The target is a muconolactone Delta-isomerase family protein from Actinomycetes.

Target sequence: MEFLVRLETQLPATMSPAERNALLERESAQGRELRRDGVIKAIWRLPGRLANVGIWTVDGAEALHSALASLPAWPWMTVTVTTLAAHPLMSDETQQSSPGARPPAEVPQKSACRILPGQSACCDSR

Starting nanobody, numbered sequentially along the chain: EVQLVESGGGLVQAGGSLRLSCVASGIDISDFILAWYRQPPGNERDWVATIFAGDTYYADSVKGRFTVSRDNAKNTLYLQMNSLEPEDTATYYCWDYDDSIWGQGTLVTVSS

A model of the two together, with the target as the first chain:
């Protein structure tokens, strides 16, 4: 499944500069791991802020939560999640569906995720 | 590809000064979180200084002696090192938070 994920991280003002940089280093390294593992398919920096938006590919909401929670800065992140589905404009020229294209077995979609204050620290951009 | 290249290291006597440069290519560094780290011989890599936008932060061991700055026109991060001590002897690296990449390093040796 693909998710549009917006992260913003806001670290506490009481965090010392040394503690802040140690956390950012670990966050940066974990973001690179998620990118290498194909969990983060695409990612864009939001200029002027400790934030990004990306396409995350995982096997559903529980896997997404676990991947987000693996980020060291997760307690200080504000995360917005939107579930994505294939759009017919992307497939109608190259994929002609058979007449019985699978009807959706719908579970109610939730686009919001757990609210935590914070800044994004996941940075594996090109 | 994003690359970081440090230069300006060398041998200097205690009390002397050096300026290190880190030239970035493949990105515009004007609003990045960038940092200097150092690795003393046989030891772990230690944080030195960070710049984000107009804000600068320093490790206690270098505060007041080192200054981090950025020249956006040259796409270059600088570390001005004054009042150098033998304990400042290390390989100095620049680090880019967003790309999670390191330069190859430049060696600074401070003799007593």
């Amino acid at each position: 499944m693909e998710f549009l994920v917006r992260l913003e991280t806001q670290l506490p003002a009481t965090m010392s500069p040394a503690e802040r940089n140690a956390l950012l280093e670990r966050e940066s390294a974990q973001g690179r791991e998620l990118r290498r593992d194909g969990v983060i398919k695409a990612i864009w920096r939001l200029p002027g802020r400790l934030a990004n938006v990306g396409i995350w590919t995982v096997d559903g909401a529980e896997a997404l939560h676990s991947a987000l929670a693996s980020l060291p800065a997760w307690p200080w992140m504000t995360v917005t999640v939107t579930t994505l589905a294939a759009h017919p404009l992307m497939s109608d020229e190259t994929q002609q569906s058979s007449p019985g294209a699978r009807p959706p077995a719908e579970v109610p979609q939730k686009s919001a995720c757990r609210i935590l204050p914070g800044q994004s620290a996941c940075c594996d951009s090109r | 590809e994003v690359q970081l290249v440090e230069s300006g290291g060398g041998l200097v006597q205690a009390g002397g000064s050096l300026r290190l440069s880190c030239v970035a290519s493949g990105i515009d560094i004007s609003d990045f979180i960038l940092a200097w780290y150092r690795q003393p011989p046989g030891n772990e890599r230690d944080w030195v200084a960070t710049i984000f936008a107009g804000d600068t932060y320093y490790a206690d061991s270098v505060k007041g002696r080192f200054t981090v700055s950025r020249d956006n026109a040259k796409n270059t991060l600088y570390l001005q090192m004054n009042s150098l001590e033998p304990e400042d002897t290390a390989t100095y690296y620049c680090w880019d938070y967003d790309d999670s990449i390191w330069g190859q390093g430049t060696l600074v040796t401070v003799s007593s």

All structures and binding effects described here are computed predictions, with no experimental measurement behind them.

## Candidate 1: positions 32, 33 and 100

Histidine in place of the binder's Phe32, leucine in place of Ile33 and aspartate in place of Ser100 together bring a large predicted loss for binding. The comparison is with the reference, meaning the best design so far, which here is the starting nanobody.

In the reference, Phe32 of CDR1 lies against target Arg45, Ile33 grazes target Leu50, and Ser100 of CDR3 hydrogen-bonds to target Ser28 and touches target Arg32. The candidate cannot be placed reliably on the target, and the loss cannot be assigned to any one mutation.

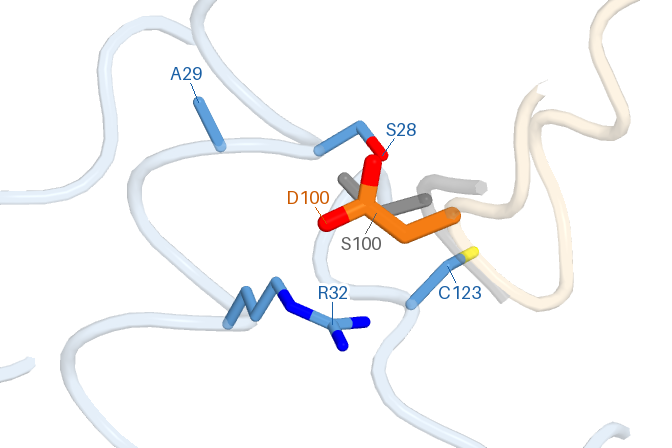
Aspartate (orange) in place of Ser100 (gray), overlaid on the reference pose near target Ser28, Ala29 and Arg32 (blue). These views use one predicted model apiece and draw its polar contacts as dashes; the discussion ignores those that don't recur across predictions.

## Candidate 2: position 33

Given arginine in place of the binder's Ile33, the candidate is expected to fall far short of the reference in binding. Isoleucine only brushes target Leu50, yet with arginine no dependable binding mode emerges. A long, charged side chain may be hard to accommodate beside this nonpolar loop residue.

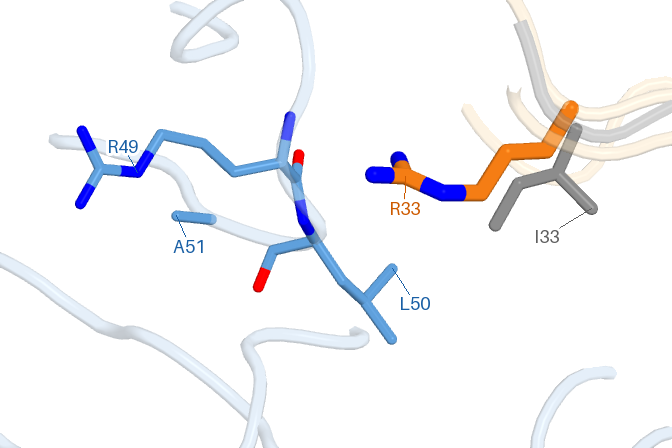
Arginine in place of Ile33, overlaid on the reference pose near target Arg49, Leu50 and Ala51.

## Candidate 3: position 97

The binder bearing glycine in place of Tyr97 is predicted to engage the target much less tightly than the reference does. This CDR3 tyrosine spans two parts of the target, touching Leu24 and Ser28 on a helix and Leu50 on a loop, while its backbone hydrogen-bonds to Ser28. Glycine removes the ring and makes the backbone more flexible. Either effect could explain why the modelled complex becomes uncertain.

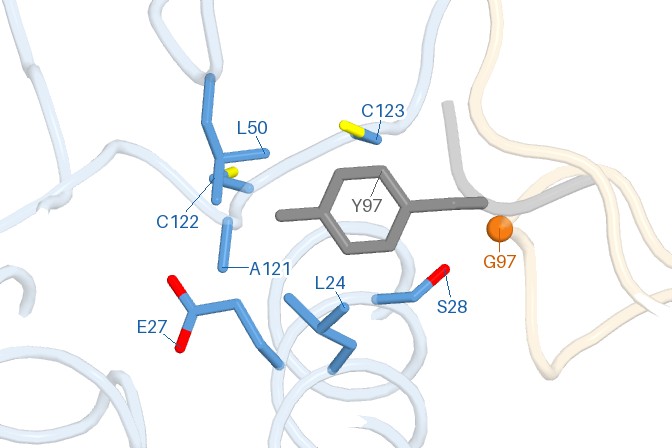
Glycine in place of Tyr97, overlaid on the reference pose near target Leu24, Glu27, Ser28 and Leu50.

## Candidate 4: position 32

Glutamine in place of the binder's Phe32 seems to diminish predicted affinity. Phenylalanine rests against Arg45 on a target strand, whereas glutamine finds no lasting partner. Elsewhere, binder Ser100 loses its packing against target Ser28, and binder Tyr57 gains contact with target Arg20. A flat ring probably offers Arg45 a better surface than a flexible amide does.

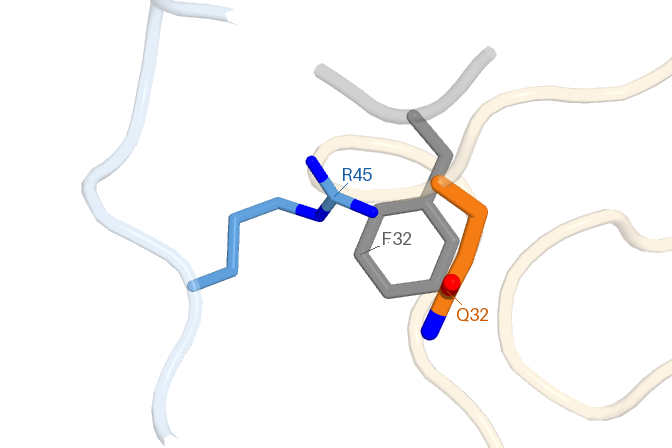
Glutamine in place of Phe32, beside target Arg45.

## Candidate 5: position 53

The predicted outcome of valine in place of the binder's Ala53 is a gain in binding. Alanine at this CDR2 position makes no consistent contact, but valine reaches Gly48 in the target loop. Glycine has no side chain, so a compact nonpolar group can plausibly settle close to its backbone. Binder Tyr57 also picks up target Arg20, although binder Trp95 loses touch with target Leu24. Val53 is carried forward in the new reference.

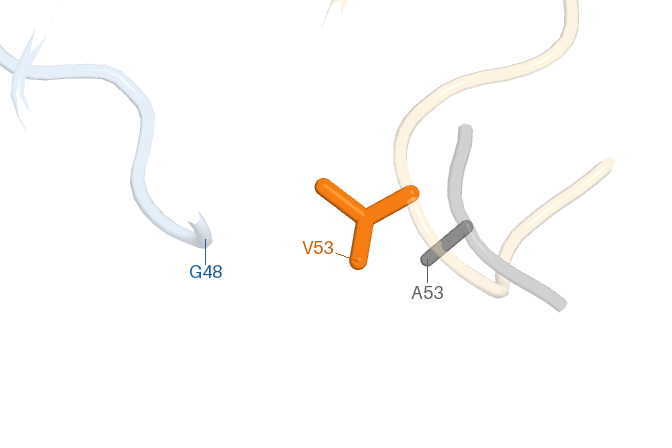
Valine in place of Ala53, beside target Gly48.

## Candidate 6: position 57

Arginine in place of the binder's Tyr57 is a large loss for predicted binding. The CDR2 tyrosine leans on Pro17 and Arg20 of the target helix, and the arginine candidate has no well-defined position on the target. The mutation brings a positive charge close to target Arg20, so repulsion is a likely cause.

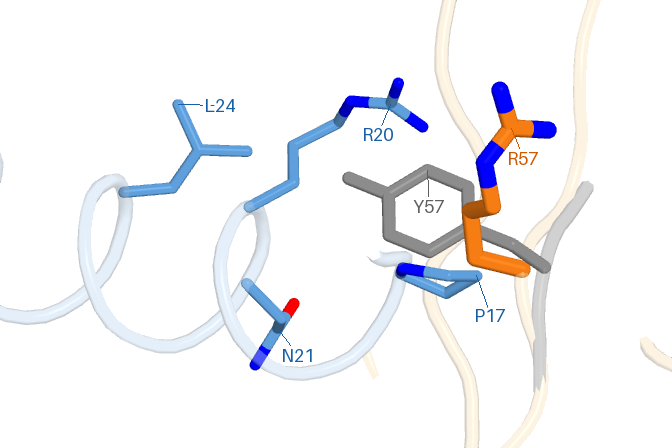
Arginine in place of Tyr57, overlaid on the reference pose near target Pro17, Arg20 and Asn21.

## Candidate 7: position 50

With alanine in place of the binder's Thr50, the candidate is expected to bind far more weakly than the reference. Threonine, in CDR2, hydrogen-bonds to target Asn21. Alanine lacks the hydroxyl and hardly reaches that residue, and binder Trp95 also loses contact with target Ser28. The size of the loss suggests that this small polar contact helps to seat the binder along the helix.

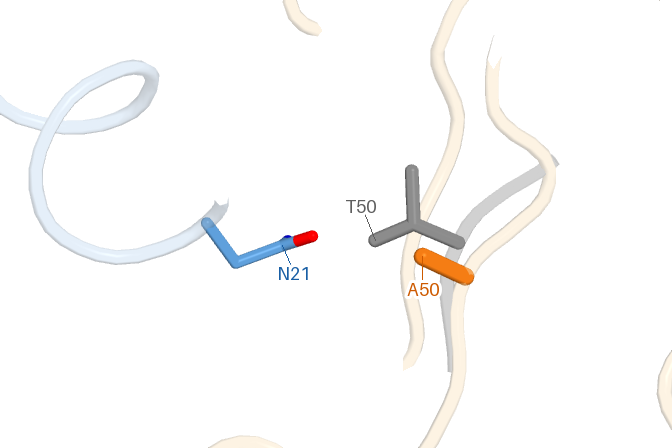
Alanine in place of Thr50, beside target Asn21.

## Candidate 8: position 100

The binder bearing histidine in place of Ser100 is modelled as holding the target more tightly than the reference does. Serine hydrogen-bonds to target Ser28 and touches both that residue and target Arg32, to which its backbone also bonds. Histidine gives up the Arg32 contacts but keeps the Ser28 bond and packs against target Ser28 and Ala29. Its ring probably helps by covering these small helix residues while remaining able to hydrogen-bond. His100 joins Val53 in the reference.

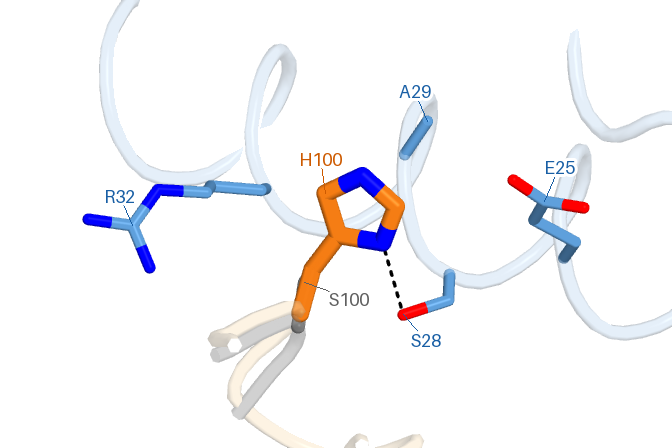
Histidine in place of Ser100, near target Glu25, Ser28, Ala29 and Arg32.

## Candidate 9: position 53

Glutamine in place of the binder's Val53 appears to reduce predicted affinity sharply. Valine sits against target Gly48, whereas glutamine leaves the arrangement of the complex unresolved. Since valine improves on alanine but this longer, polar residue does not, the site seems to suit a modest amount of nonpolar bulk.

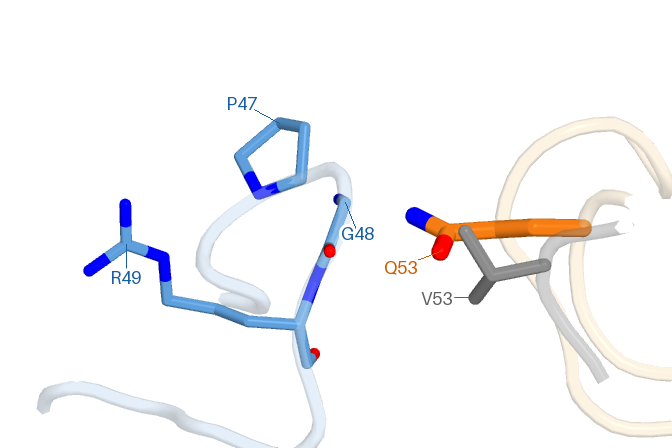
Glutamine in place of Val53, overlaid on the reference pose near target Pro47, Gly48 and Arg49.

## Candidate 10: position 33

The computed outcome of valine in place of the binder's Ile33 is a large loss of binding. In the present reference, isoleucine contacts target Leu24. Valine has similar chemistry and is just one carbon smaller, yet it yields no trustworthy complex. It may be too short to fill the space, though so modest a contact hardly explains so large an effect.

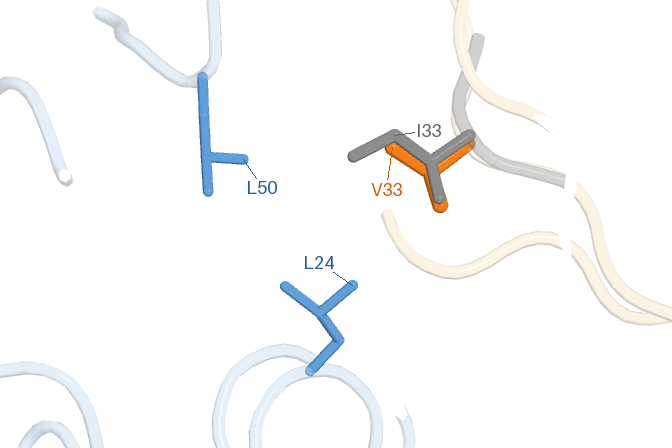
Valine in place of Ile33, overlaid on the reference pose near target Leu24 and Leu50.

## Candidate 11: position 33

Threonine in place of the binder's Ile33 is predicted to be a major loss for binding. Threonine is about the size of valine and brings a hydroxyl to the spot where isoleucine meets target Leu24. Again, no reliable binding mode is found. Because valine also fares badly, polarity need not be the cause, and the shorter side chain is a plausible shared explanation.

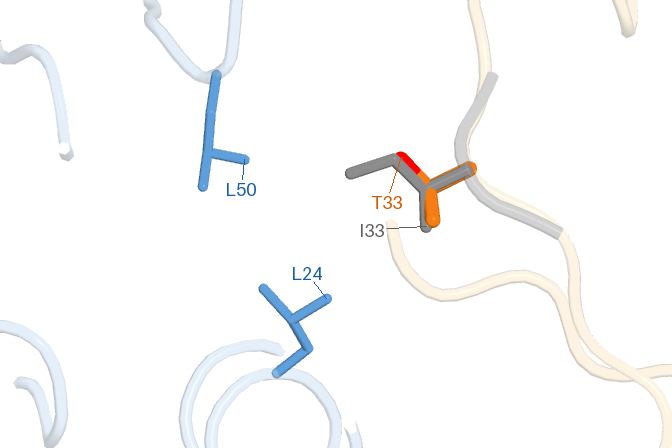
Threonine in place of Ile33, overlaid on the reference pose near target Leu24 and Leu50.

## Candidate 12: position 32

Given histidine in place of the binder's Phe32, the candidate is expected to trail the reference by a wide margin in binding. Histidine keeps a flat ring where phenylalanine meets target Arg45, but it is smaller and more polar, and the binder's placement becomes uncertain. In this sequence context, a ring alone is apparently not enough.

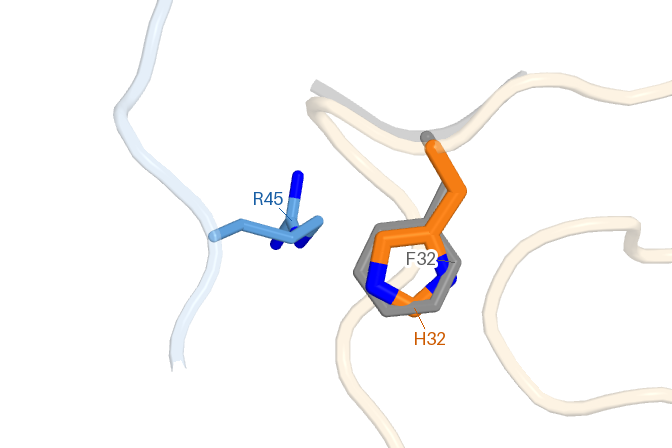
Histidine in place of Phe32, overlaid on the reference pose near target Arg45.

## Candidate 13: position 33

The binder bearing phenylalanine in place of Ile33 is predicted to grip the target far less tightly than the reference does. Phenylalanine offers more nonpolar surface where isoleucine touches target Leu24, but no convincing complex results. With smaller, larger and charged replacements all disfavored, position 33 appears to demand a close match in size and shape.

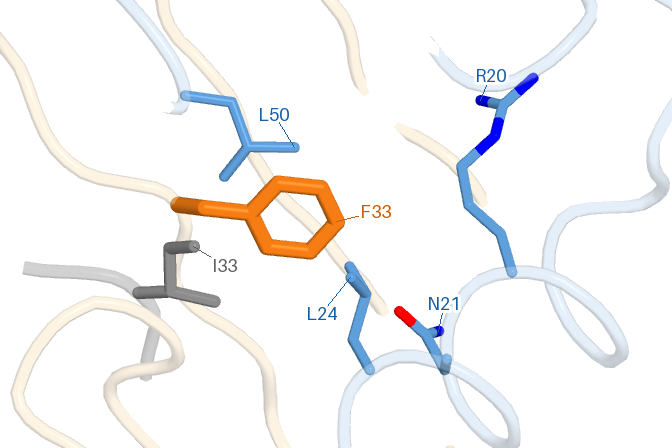
Phenylalanine in place of Ile33, near target Arg20, Asn21, Leu24 and Leu50.

## Candidate 14: position 100

Asparagine in place of the binder's His100 seems to lower the computed affinity. Asparagine still touches target Ser28 and reaches target Arg32, but it lacks histidine's hydrogen bond to Ser28 and its contact with target Ala29. An amide can form hydrogen bonds in principle, so the shortfall probably reflects geometry and reduced coverage of the helix.

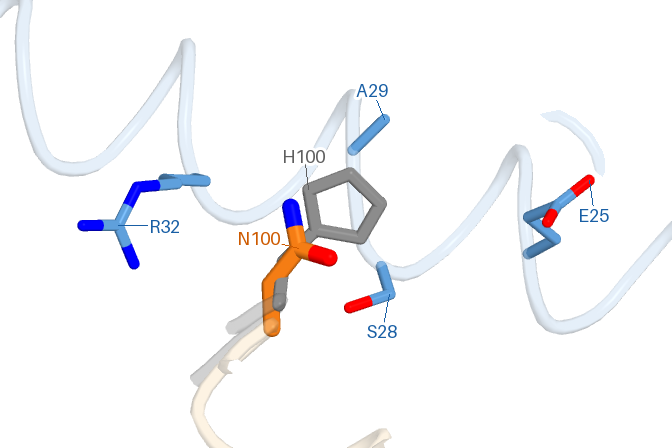
Asparagine in place of His100, near target Ser28, Ala29 and Arg32.

## Candidate 15: position 100

The predicted result of methionine in place of the binder's His100 is a steep drop in binding. Methionine is flexible and nonpolar, a poor substitute for the ring that hydrogen-bonds to target Ser28 and covers target Ala29. The candidate cannot be positioned with confidence. Taken with serine and asparagine, this suggests that the site rewards packing combined with a well-aimed hydrogen bond.

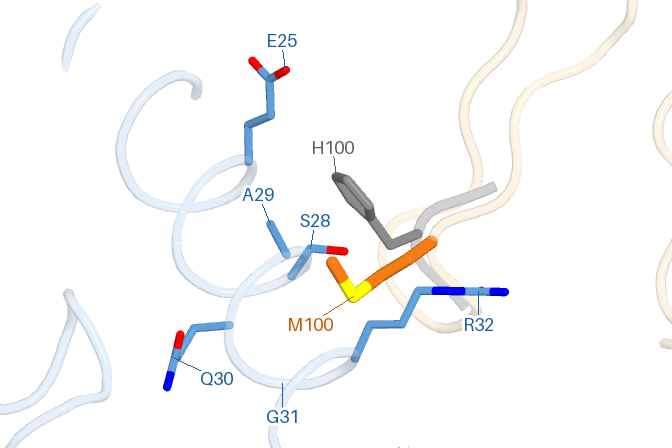
Methionine in place of His100, overlaid on the reference pose near target Ser28, Ala29 and Arg32.

## Candidate 16: position 57

Aspartate in place of the binder's Tyr57 is a predicted gain for binding. In this reference, tyrosine lies against target Pro17, Arg20 and Asn21. Aspartate keeps the Pro17 contact, forms a salt bridge with Arg20 and hydrogen-bonds to Asn21. Set beside the loss with arginine, this points to a preference for negative charge here.

Other contacts shift as well. Binder Phe52 trades target Leu50 for Leu24, binder His100 reaches target Glu25, and binder Tyr37 loses hydrogen bonds to target Asn21 and Glu25. Asp57 is retained along with Val53 and His100.

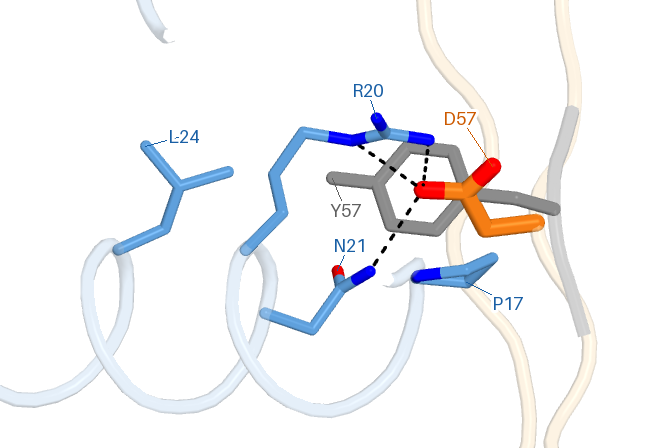
Aspartate in place of Tyr57, near target Pro17, Arg20 and Asn21.

## Candidate 17: position 32

With histidine in place of the binder's Phe32, now alongside Asp57, the candidate is expected to bind much more weakly than the reference. Phenylalanine still rests on target Arg45, and histidine again leaves the complex poorly defined. The salt bridge from Asp57 evidently does not make this mutation tolerable.

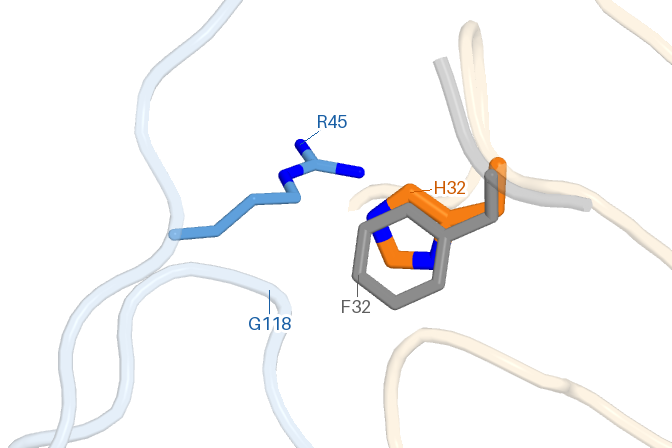
Histidine in place of Phe32, near target Arg45 and Gly118.

## Candidate 18: positions 32, 33 and 99

The binder bearing histidine in place of Phe32, leucine in place of Ile33 and glycine in place of Asp99 is predicted to engage the target more tightly than the reference does.

His32 keeps the packing against target Arg45 and adds a hydrogen bond to it. Leu33 grazes target Leu24 and Leu50, where isoleucine only brushes Leu50 in this reference. Gly99, in CDR3, preserves aspartate's backbone hydrogen bond to target Arg32. Binder Asp31 gains contact with target Pro47, and binder Phe52 moves from target Leu24 to Gly48 and Arg49. Binder Asp57 loses its bond to target Asn21.

Histidine alone is strongly disfavored on this same reference, and the histidine and leucine pair fares badly in candidate 1, in different company. Glycine may let CDR3 adjust, but its effect is not isolated, so the credit belongs to the combination. All three mutations are carried forward.

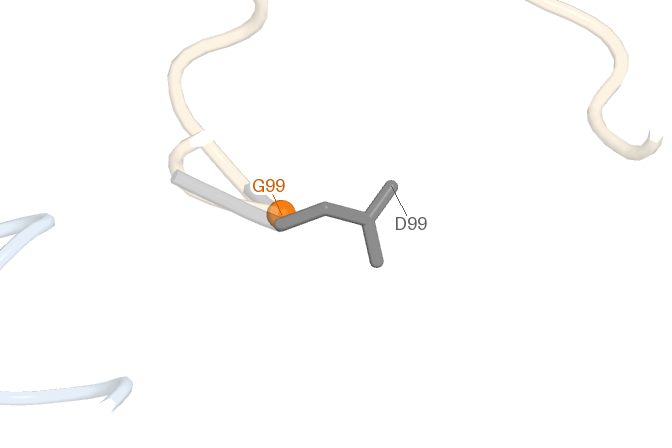
Glycine in place of Asp99, with no target residue close enough to be drawn.

## Candidate 19: position 97

Lysine in place of the binder's Tyr97 seems to weaken predicted affinity greatly. Tyrosine now touches target Leu24, Glu27, Ser28 and Leu50 and retains its backbone bond to Ser28. Lysine could in principle pair with Glu27, but no credible complex is obtained. As with glycine, the likely problem is the loss of a broad ring joining the target's helix and loop.

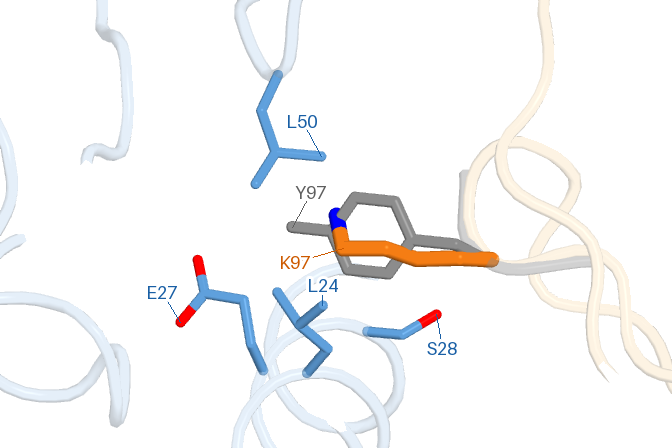
Lysine in place of Tyr97, overlaid on the reference pose near target Leu24, Glu27, Ser28 and Leu50.

## What the predictions favor

The best design overall is candidate 18, which differs from the start by His32, Leu33, Val53, Asp57, Gly99 and His100. Its interface is modelled with confidence, and its predicted binding is far better than that of the starting nanobody.

Final sequence: EVQLVESGGGLVQAGGSLRLSCVASGIDISDHLLAWYRQPPGNERDWVATIFVGDTDYADSVKGRFTVSRDNAKNTLYLQMNSLEPEDTATYYCWDYDGHIWGQGTLVTVSS

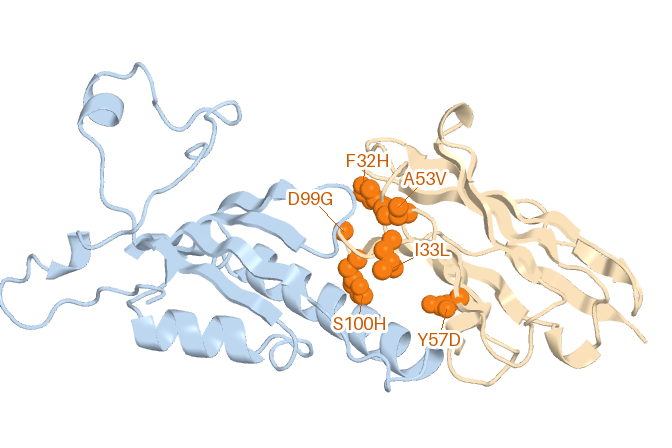
The whole final complex, with the target pale blue, the binder pale orange and the side chains that differ from the start as orange spheres.

Along the target helix, the predictions favor aromatic packing anchored by specific polar contacts. The binder needs a hydroxyl at position 50 for target Asn21 and a broad ring at 97 between target Leu24 and Leu50. It does best with aspartate at 57 opposite target Arg20 and histidine at 100 against target Ser28 and Ala29. Binder Tyr37, Trp47, Trp95 and Trp102 also line this helix, although no candidate tests them.

At the target loop, the predictions favor a compact nonpolar residue at binder position 53 against Gly48, with Phe52 beside it. Target Arg45 is met by salt bridges from binder Asp31 and Asp98 and by a ring at 32. That ring is best left as phenylalanine unless histidine arrives together with Leu33 and Gly99. Position 33 makes little contact but appears to need an aliphatic side chain the size of isoleucine or, in that combination, leucine.

The changes to avoid in the binder, by these predictions, are a positive charge at 57, removal of the hydroxyl at 50 or the ring at 97, glutamine at 32 or 53, a change of size at 33, and side chains at 100 that give up the hydrogen bond to target Ser28.